A binder for this site on Hfq, an RNA-binding protein from Variovorax paradoxus, had to cover nonpolar side chains spread over helix, strand and loop while accommodating the polar groups between them. All structures and binding effects described here were computed, and would need to be confirmed by experiment.

Target sequence: MSNKGQLLQDPFLNTLRREHVPVSIYLVNGIKLQGQIESFDQYVVLLRNTVTQMVYKHAISTIVPGRAVNFSAAENDDAAA

Starting binder: SKEFEKSKESVLKRAKEIILDDEELEKRVIEVLKEIDEDEFQRLEGAFLWIYDNFLNVMPNASEKEKKEYRKKMRKRLRKLLDIMFN

Predicted complex (target, then binder):
Amino acid sequence: MSNKGQLLQDPFLNTLRREHVPVSIYLVNGIKLQGQIESFDQYVVLLRNTVTQMVYKHAISTIVPGRAVNFSAAENDDAAA
Amino acid sequence: SKEFEKSKESVLKRAKEIILDDEELEKRVIEVLKEIDEDEFQRLEGAFLWIYDNFLNVMPNASEKEKKEYRKKMRKRLRKLLDIMFN
């Protein structure tokens, strides 16, 4: 449950990674990537499908989960990975 | 549920900070949240918060022109998110 905060992206990513949620990553240049979140750090997200792609967070317009995701306090366990 | 309705109200409040006086976009967000079910909302919420978190990261020394352009970019991202999920 996030009302405010500059680190909302990392708890979201961690939930997606932990639960192996299929995602679509939409880039600011209009490209769509699909896969699962393998890992992430302060600057990049590693997206896994047939290969692993490094995607800069700055290039991401948004990330849409392929199924419902319970985005709660448990998502904060290792957001700084 | 009551938590679901409160979460929708929270998303709307945050979205309005990005929207400001864009009445067409505001009406669209309200309409989407009115009809959305809980499973759809649980897909939307994190995707929206990704955009909102970027919005909060306004440069401290940004000019008024730069702030205005940044908000415009975030509105475009919000529109695209809605198009992706509800068009």

The starting binder engaged Hfq mainly through its third helix, where W50 lay among target Q9, L13, K57, I60, T62 and I63. From its fourth helix, R77, I84 and M85 met target S61, Y26 and V64, respectively. Each trial made replacements in the reference, meaning the best binder up to that point.

Trial 1 combined S7→A, Q42→L and P60→E, and predicted binding was improved. In the third helix, E60 formed a salt bridge with target K4 where proline had made no lasting contact, while L42 kept target A68 but lost V69. Binder position 7 stayed off the interface. The charge pair may have helped, though it was not tested alone. All three replacements were carried forward.

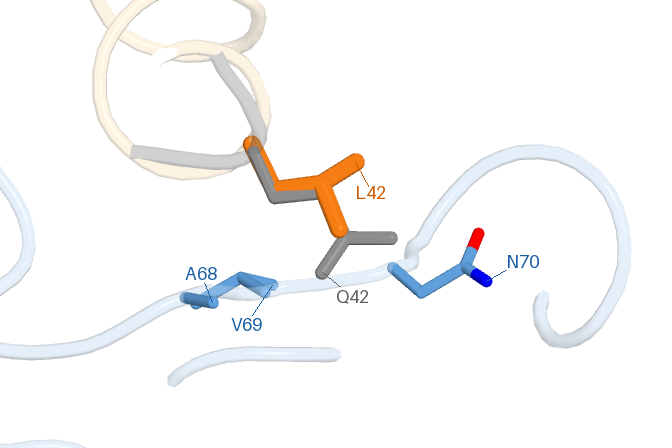
Q42→L is shown with target A68, V69 and N70, with the old side chain gray, the new one orange and target residues blue. Dashes in these pictures mark polar contacts in a single prediction; the discussion ignores those that don't recur across predictions.

Trial 2, D39→V with A47→P, left predicted binding essentially unchanged and was not adopted. Proline kept alanine's backbone hydrogen bond to target T62 and added packing against F12, I63 and P65, but binder M85 lost target V64, possibly offsetting the gain. Either residue at binder position 39 only grazed target A68.

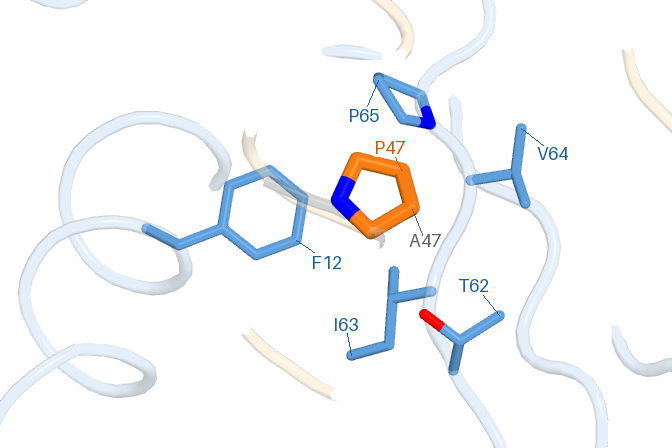
A47→P is shown with target F12 and T62 to P65.

With F4→L, L20→K and N54→D in trial 3, the predicted effect was about neutral, and the reference stood. Binder positions 4 and 20 lacked stable target contacts. D54 hydrogen-bonded to target Q9 as asparagine had, consistent with both side chains being able to accept a bond.

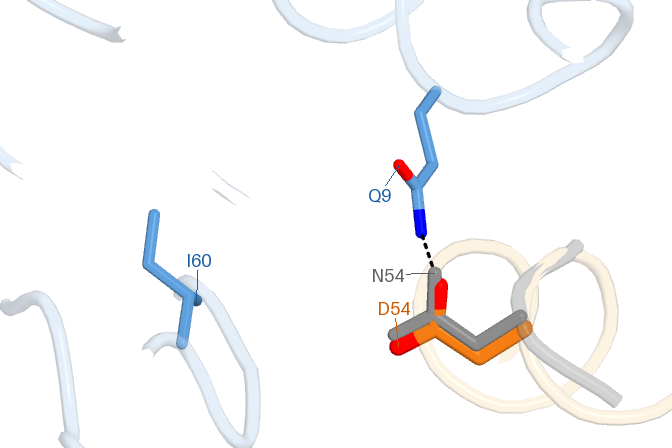
N54→D is shown with target Q9 and I60.

Trial 4 paired D53→G with N54→D and was favored by the calculation. Binder D53 had packed against target G5, L8 and Q9 and bonded to the backbone of the latter two, whereas glycine only brushed them. New hydrogen bonds ran from binder N57 to the backbone of target G5, and from binder R77 to that of target I60 and S61. D54 retained the bond to target Q9. Removing a side chain may have let the helices settle differently. Both replacements entered the reference.

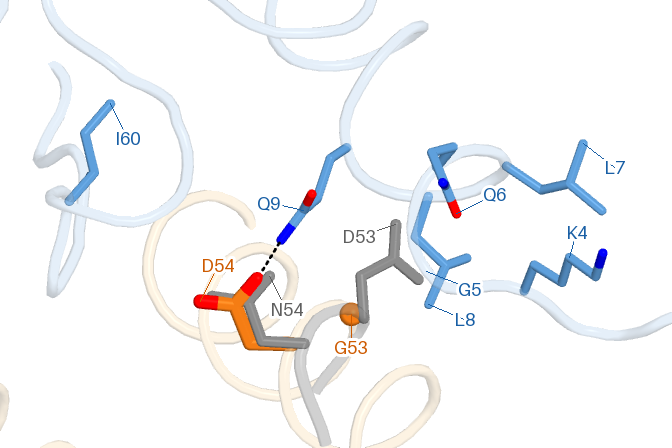
D53→G and N54→D are shown with target K4 to Q9 and I60.

In trial 5, G46→W, A47→I and L56→Q sharply reduced predicted binding and were discarded. No reliable complex was obtained, leaving the new contacts unknown. Binder G46 had lain close to target F12, A47 against target V64, and L56 near target G5 and L8. Bulk at the two small positions plausibly obstructed the helix's approach.

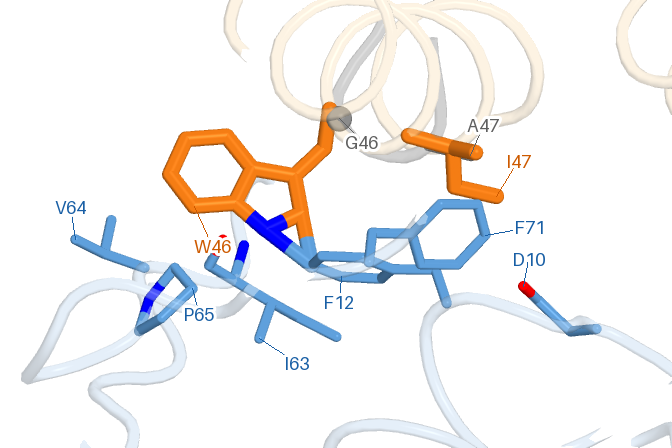
A47→I and G46→W are shown near target F12, V64 and F71, with the old binder superimposed on the new pose.

Trial 6 introduced Y52→W and G53→Y, with a strongly negative predicted effect, so neither was kept. W52 lost the original tyrosine's contact with target L8, while Y53 spread over target L8, Q9 and F12 and bonded to E75. Binder W50 and D54 both lost their hydrogen bonds to target Q9, suggesting that the added packing displaced more useful interactions.

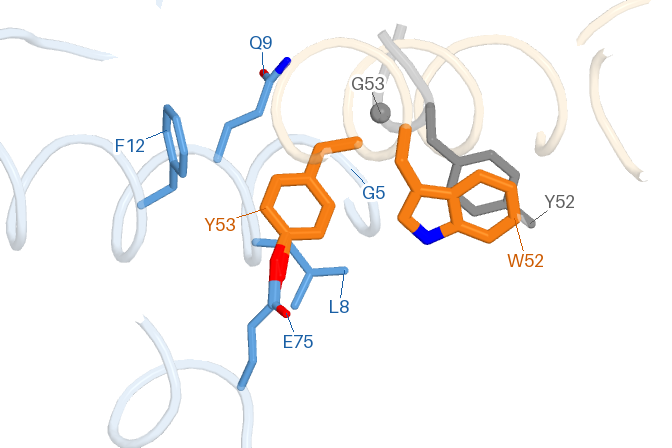
G53→Y and Y52→W are shown with target L8, Q9, F12 and E75.

Trial 7 restored starting residues through A7→S, L42→Q and G53→D, and predicted binding was roughly unchanged. S7 remained off the interface, Q42 recovered target V69, and D53 bonded to the backbone of target L7, L8 and Q9. Binder W50 and N57 lost their bonds to the target backbone, perhaps an even exchange. The reference was retained.

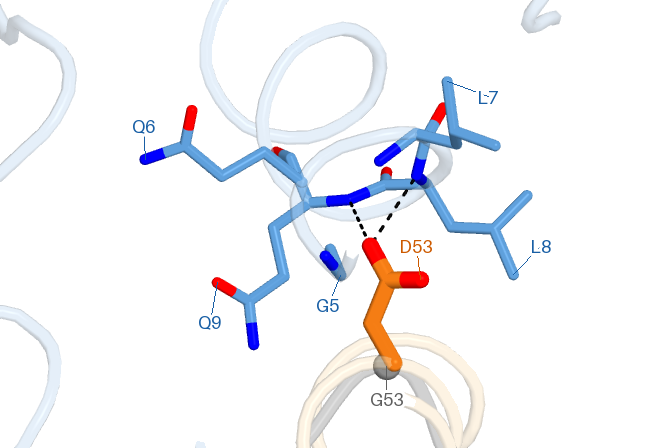
G53→D is shown with target G5 to Q9.

The replacements of trial 8, G53→T, L56→S and R77→N, were heavily disfavored by the calculation and dropped. The binder could not be placed with confidence. Asparagine was probably too short to reach the backbone of target I60 and S61 as arginine had, and branched threonine may have crowded the target helix around L8, where serine also offered less nonpolar surface than leucine.

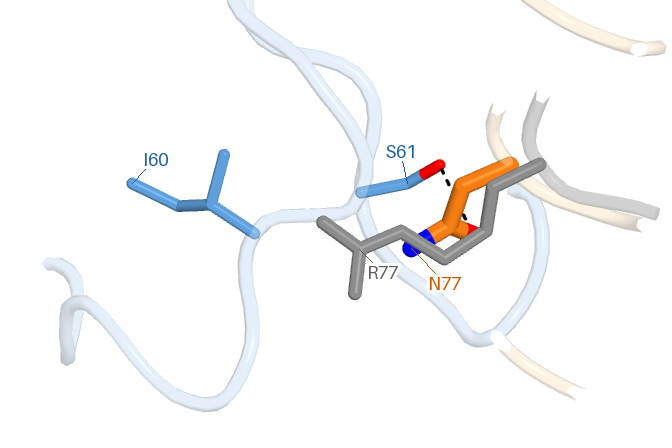
R77→N is shown with target I60 and S61.

Trial 9 tested L49→Y and W50→F, leaving predicted binding about the same and the reference in place. Binder position 49 exchanged target F71 for L8 and A73. F50 lost tryptophan's hydrogen bond to target I60 and its contacts with K57 and T62, but kept packing against Q9, L13, I60 and I63 and gained F12. Aromatic packing therefore seemed more important than the indole hydrogen bond.

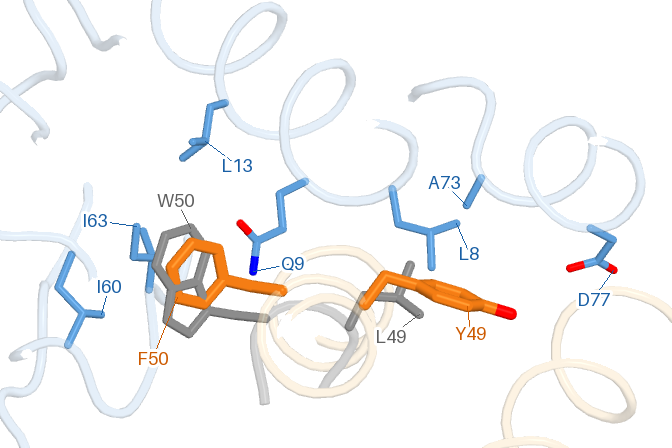
W50→F and L49→Y are shown with target L8, Q9, L13, I60, I63 and A73.

For V11→L, N57→D and K80→N in trial 10, the predicted effect was negligible, and none was retained. D57 preserved asparagine's bond to the backbone of target G5 and added one to S2, which may have been worth little so near the chain end. Binder positions 11 and 80 had no persistent target partner before or after.

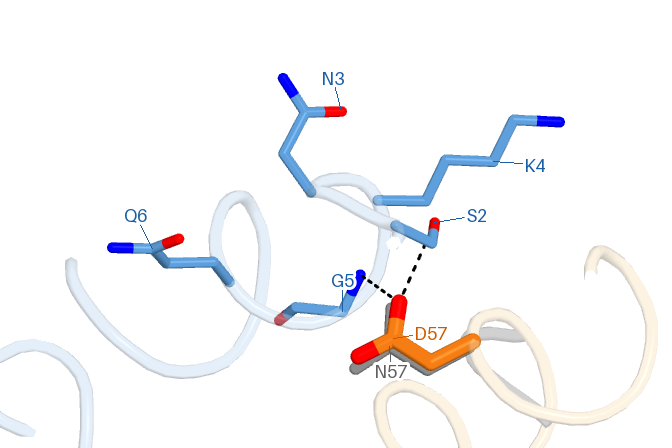
N57→D is shown with target S2 to Q6.

Trial 11 comprised W50→Y, G53→Q and I84→L; predicted binding was greatly reduced, and the set was rejected. No dependable arrangement emerged. The tyrosine hydroxyl might have fitted poorly where tryptophan had sat, glutamine might have crowded the target helix at Q9, or leucine might have altered packing against target Y26. These possibilities could not be separated.

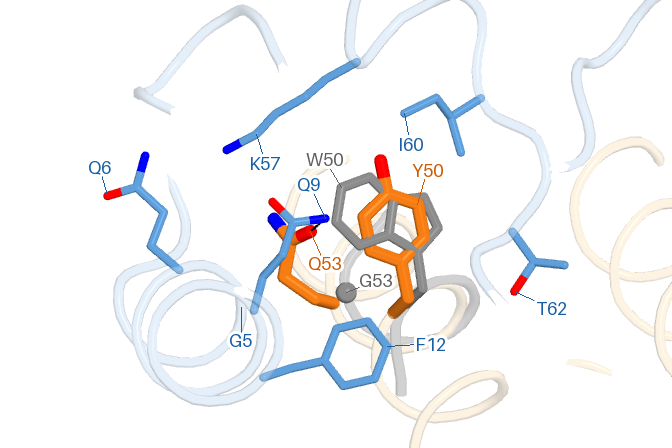
W50→Y and G53→Q are shown with target G5, Q9, F12, K57, I60 and T62.

After L42→I, L49→Y and E60→K in trial 12, predicted binding was nearly unchanged, and the reference remained. I42 reached target F71 as well as A68, while binder position 49 shifted from target F71 to L8. Binder E60 had by now only skimmed target S2 and K4, which may explain why lysine, with no stable contact, was tolerated.

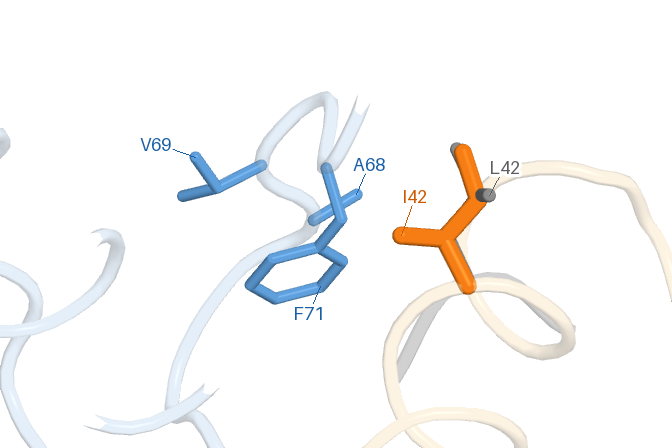
L42→I is shown with target A68, V69 and F71.

Trial 13, D39→V with A47→Y, was strongly disfavored by the calculation and set aside. It gave no trustworthy complex. Because V39 had been tolerated alongside proline in trial 2, tyrosine was the likelier cause, its ring presumably too large for the space alanine had occupied beside target T62 and V64.

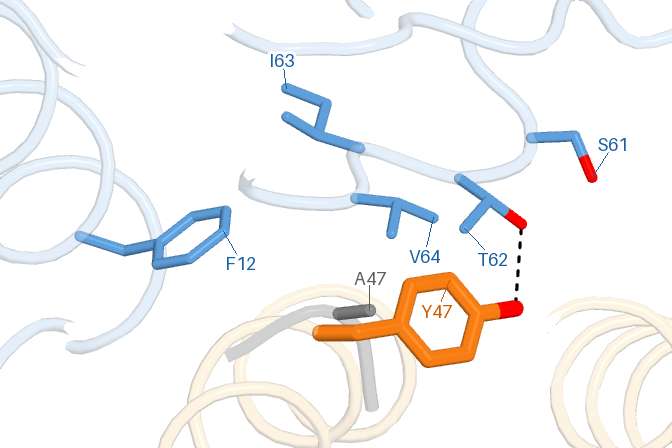
A47→Y is shown with target F12 and S61 to V64.

In trial 14, I51→M and G53→D had a large negative predicted effect and were not kept. M51 still packed against target T62, and D53 regained bonds to the backbone of target L8 and Q9. Binder L49, Y52 and N57 lost interactions with target F71, L8 and G5, respectively. Aspartate had been tolerated in trial 7, pointing to methionine or the combination, but the contacts did not explain so large a loss.

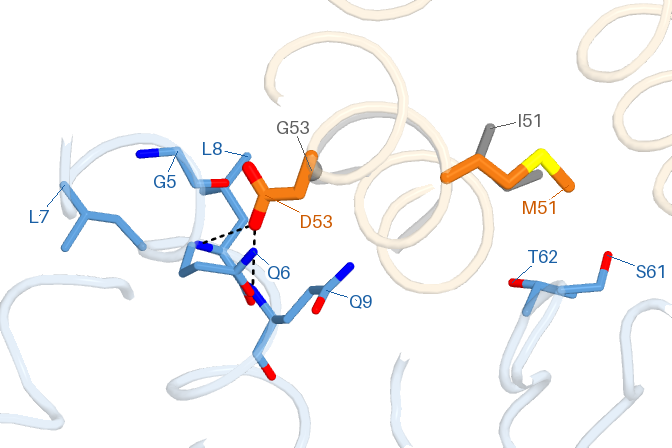
G53→D and I51→M are shown with target G5 to Q9, S61 and T62.

Trial 15 made W50→V and L56→N, which markedly reduced predicted binding and left the reference as it was. Valine kept the backbone bond to target Q9 but packed only against F12, giving up tryptophan's reach across helix and strand. N56, like leucine, touched the target only lightly, so an underfilled site around binder position 50 was the more plausible explanation.

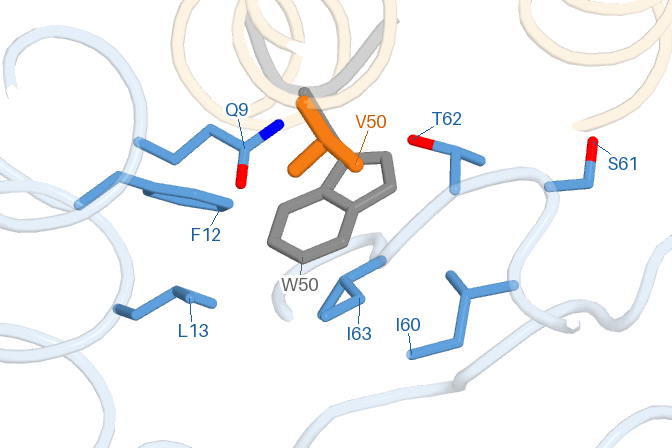
W50→V is shown with target Q9, F12, L13 and I60 to I63.

With V58→A and M74→F in trial 16, the predicted effect was slightly positive, and both were adopted. These positions, in the third and fourth helices, made no sustained target contact in either design. Binder N57 gained a hydrogen bond to target S2, but any link to the replacements was indirect and unexplained.

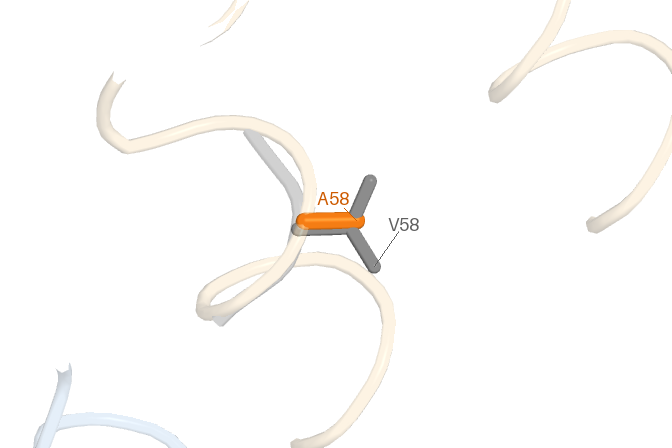
V58→A is shown, with no target residue near enough to draw.

The design from trial 16 was the best overall, with predicted binding greatly improved over the start and a confidently modelled interface. It carried S7→A, Q42→L, D53→G, N54→D, V58→A, P60→E and M74→F.

Final binder: SKEFEKAKESVLKRAKEIILDDEELEKRVIEVLKEIDEDEFLRLEGAFLWIYGDFLNAMENASEKEKKEYRKKFRKRLRKLLDIMFN

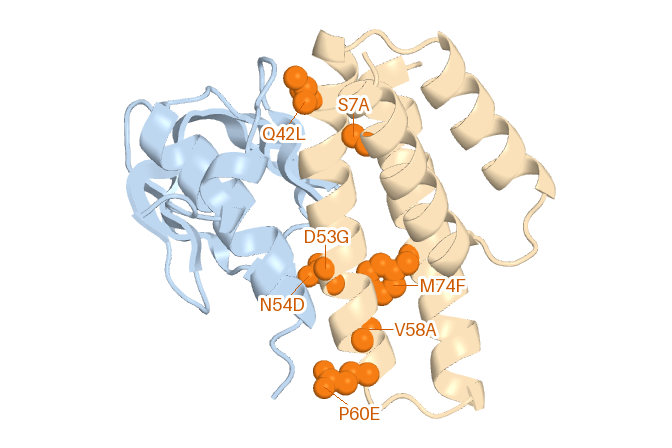
The final complex is shown with the target pale blue, the binder pale orange and side chains differing from the start as orange spheres.

Although grouped replacements left individual contributions uncertain, the predictions favored a large aromatic residue at binder position 50, tryptophan or possibly phenylalanine, between the target's helix and strand. Around it they favored compact residues: glycine at 46, alanine or proline at 47, and glycine at 53, where aspartate was tolerated only in some combinations. Polar support came from binder D54 at target Q9, binder N57 at target S2 and G5, and the long binder R77 at the backbone of target I60 and S61. Binder L49, I51, Y52, I84 and M85 supplied the surrounding packing, and positions 42, 49 and 60 accepted some variation. The combinations to avoid, according to the calculation, included those with bulk at binder position 46, 47 or 53, valine or tyrosine at 50, methionine at 51 alongside aspartate at 53, or a shortened side chain at 77.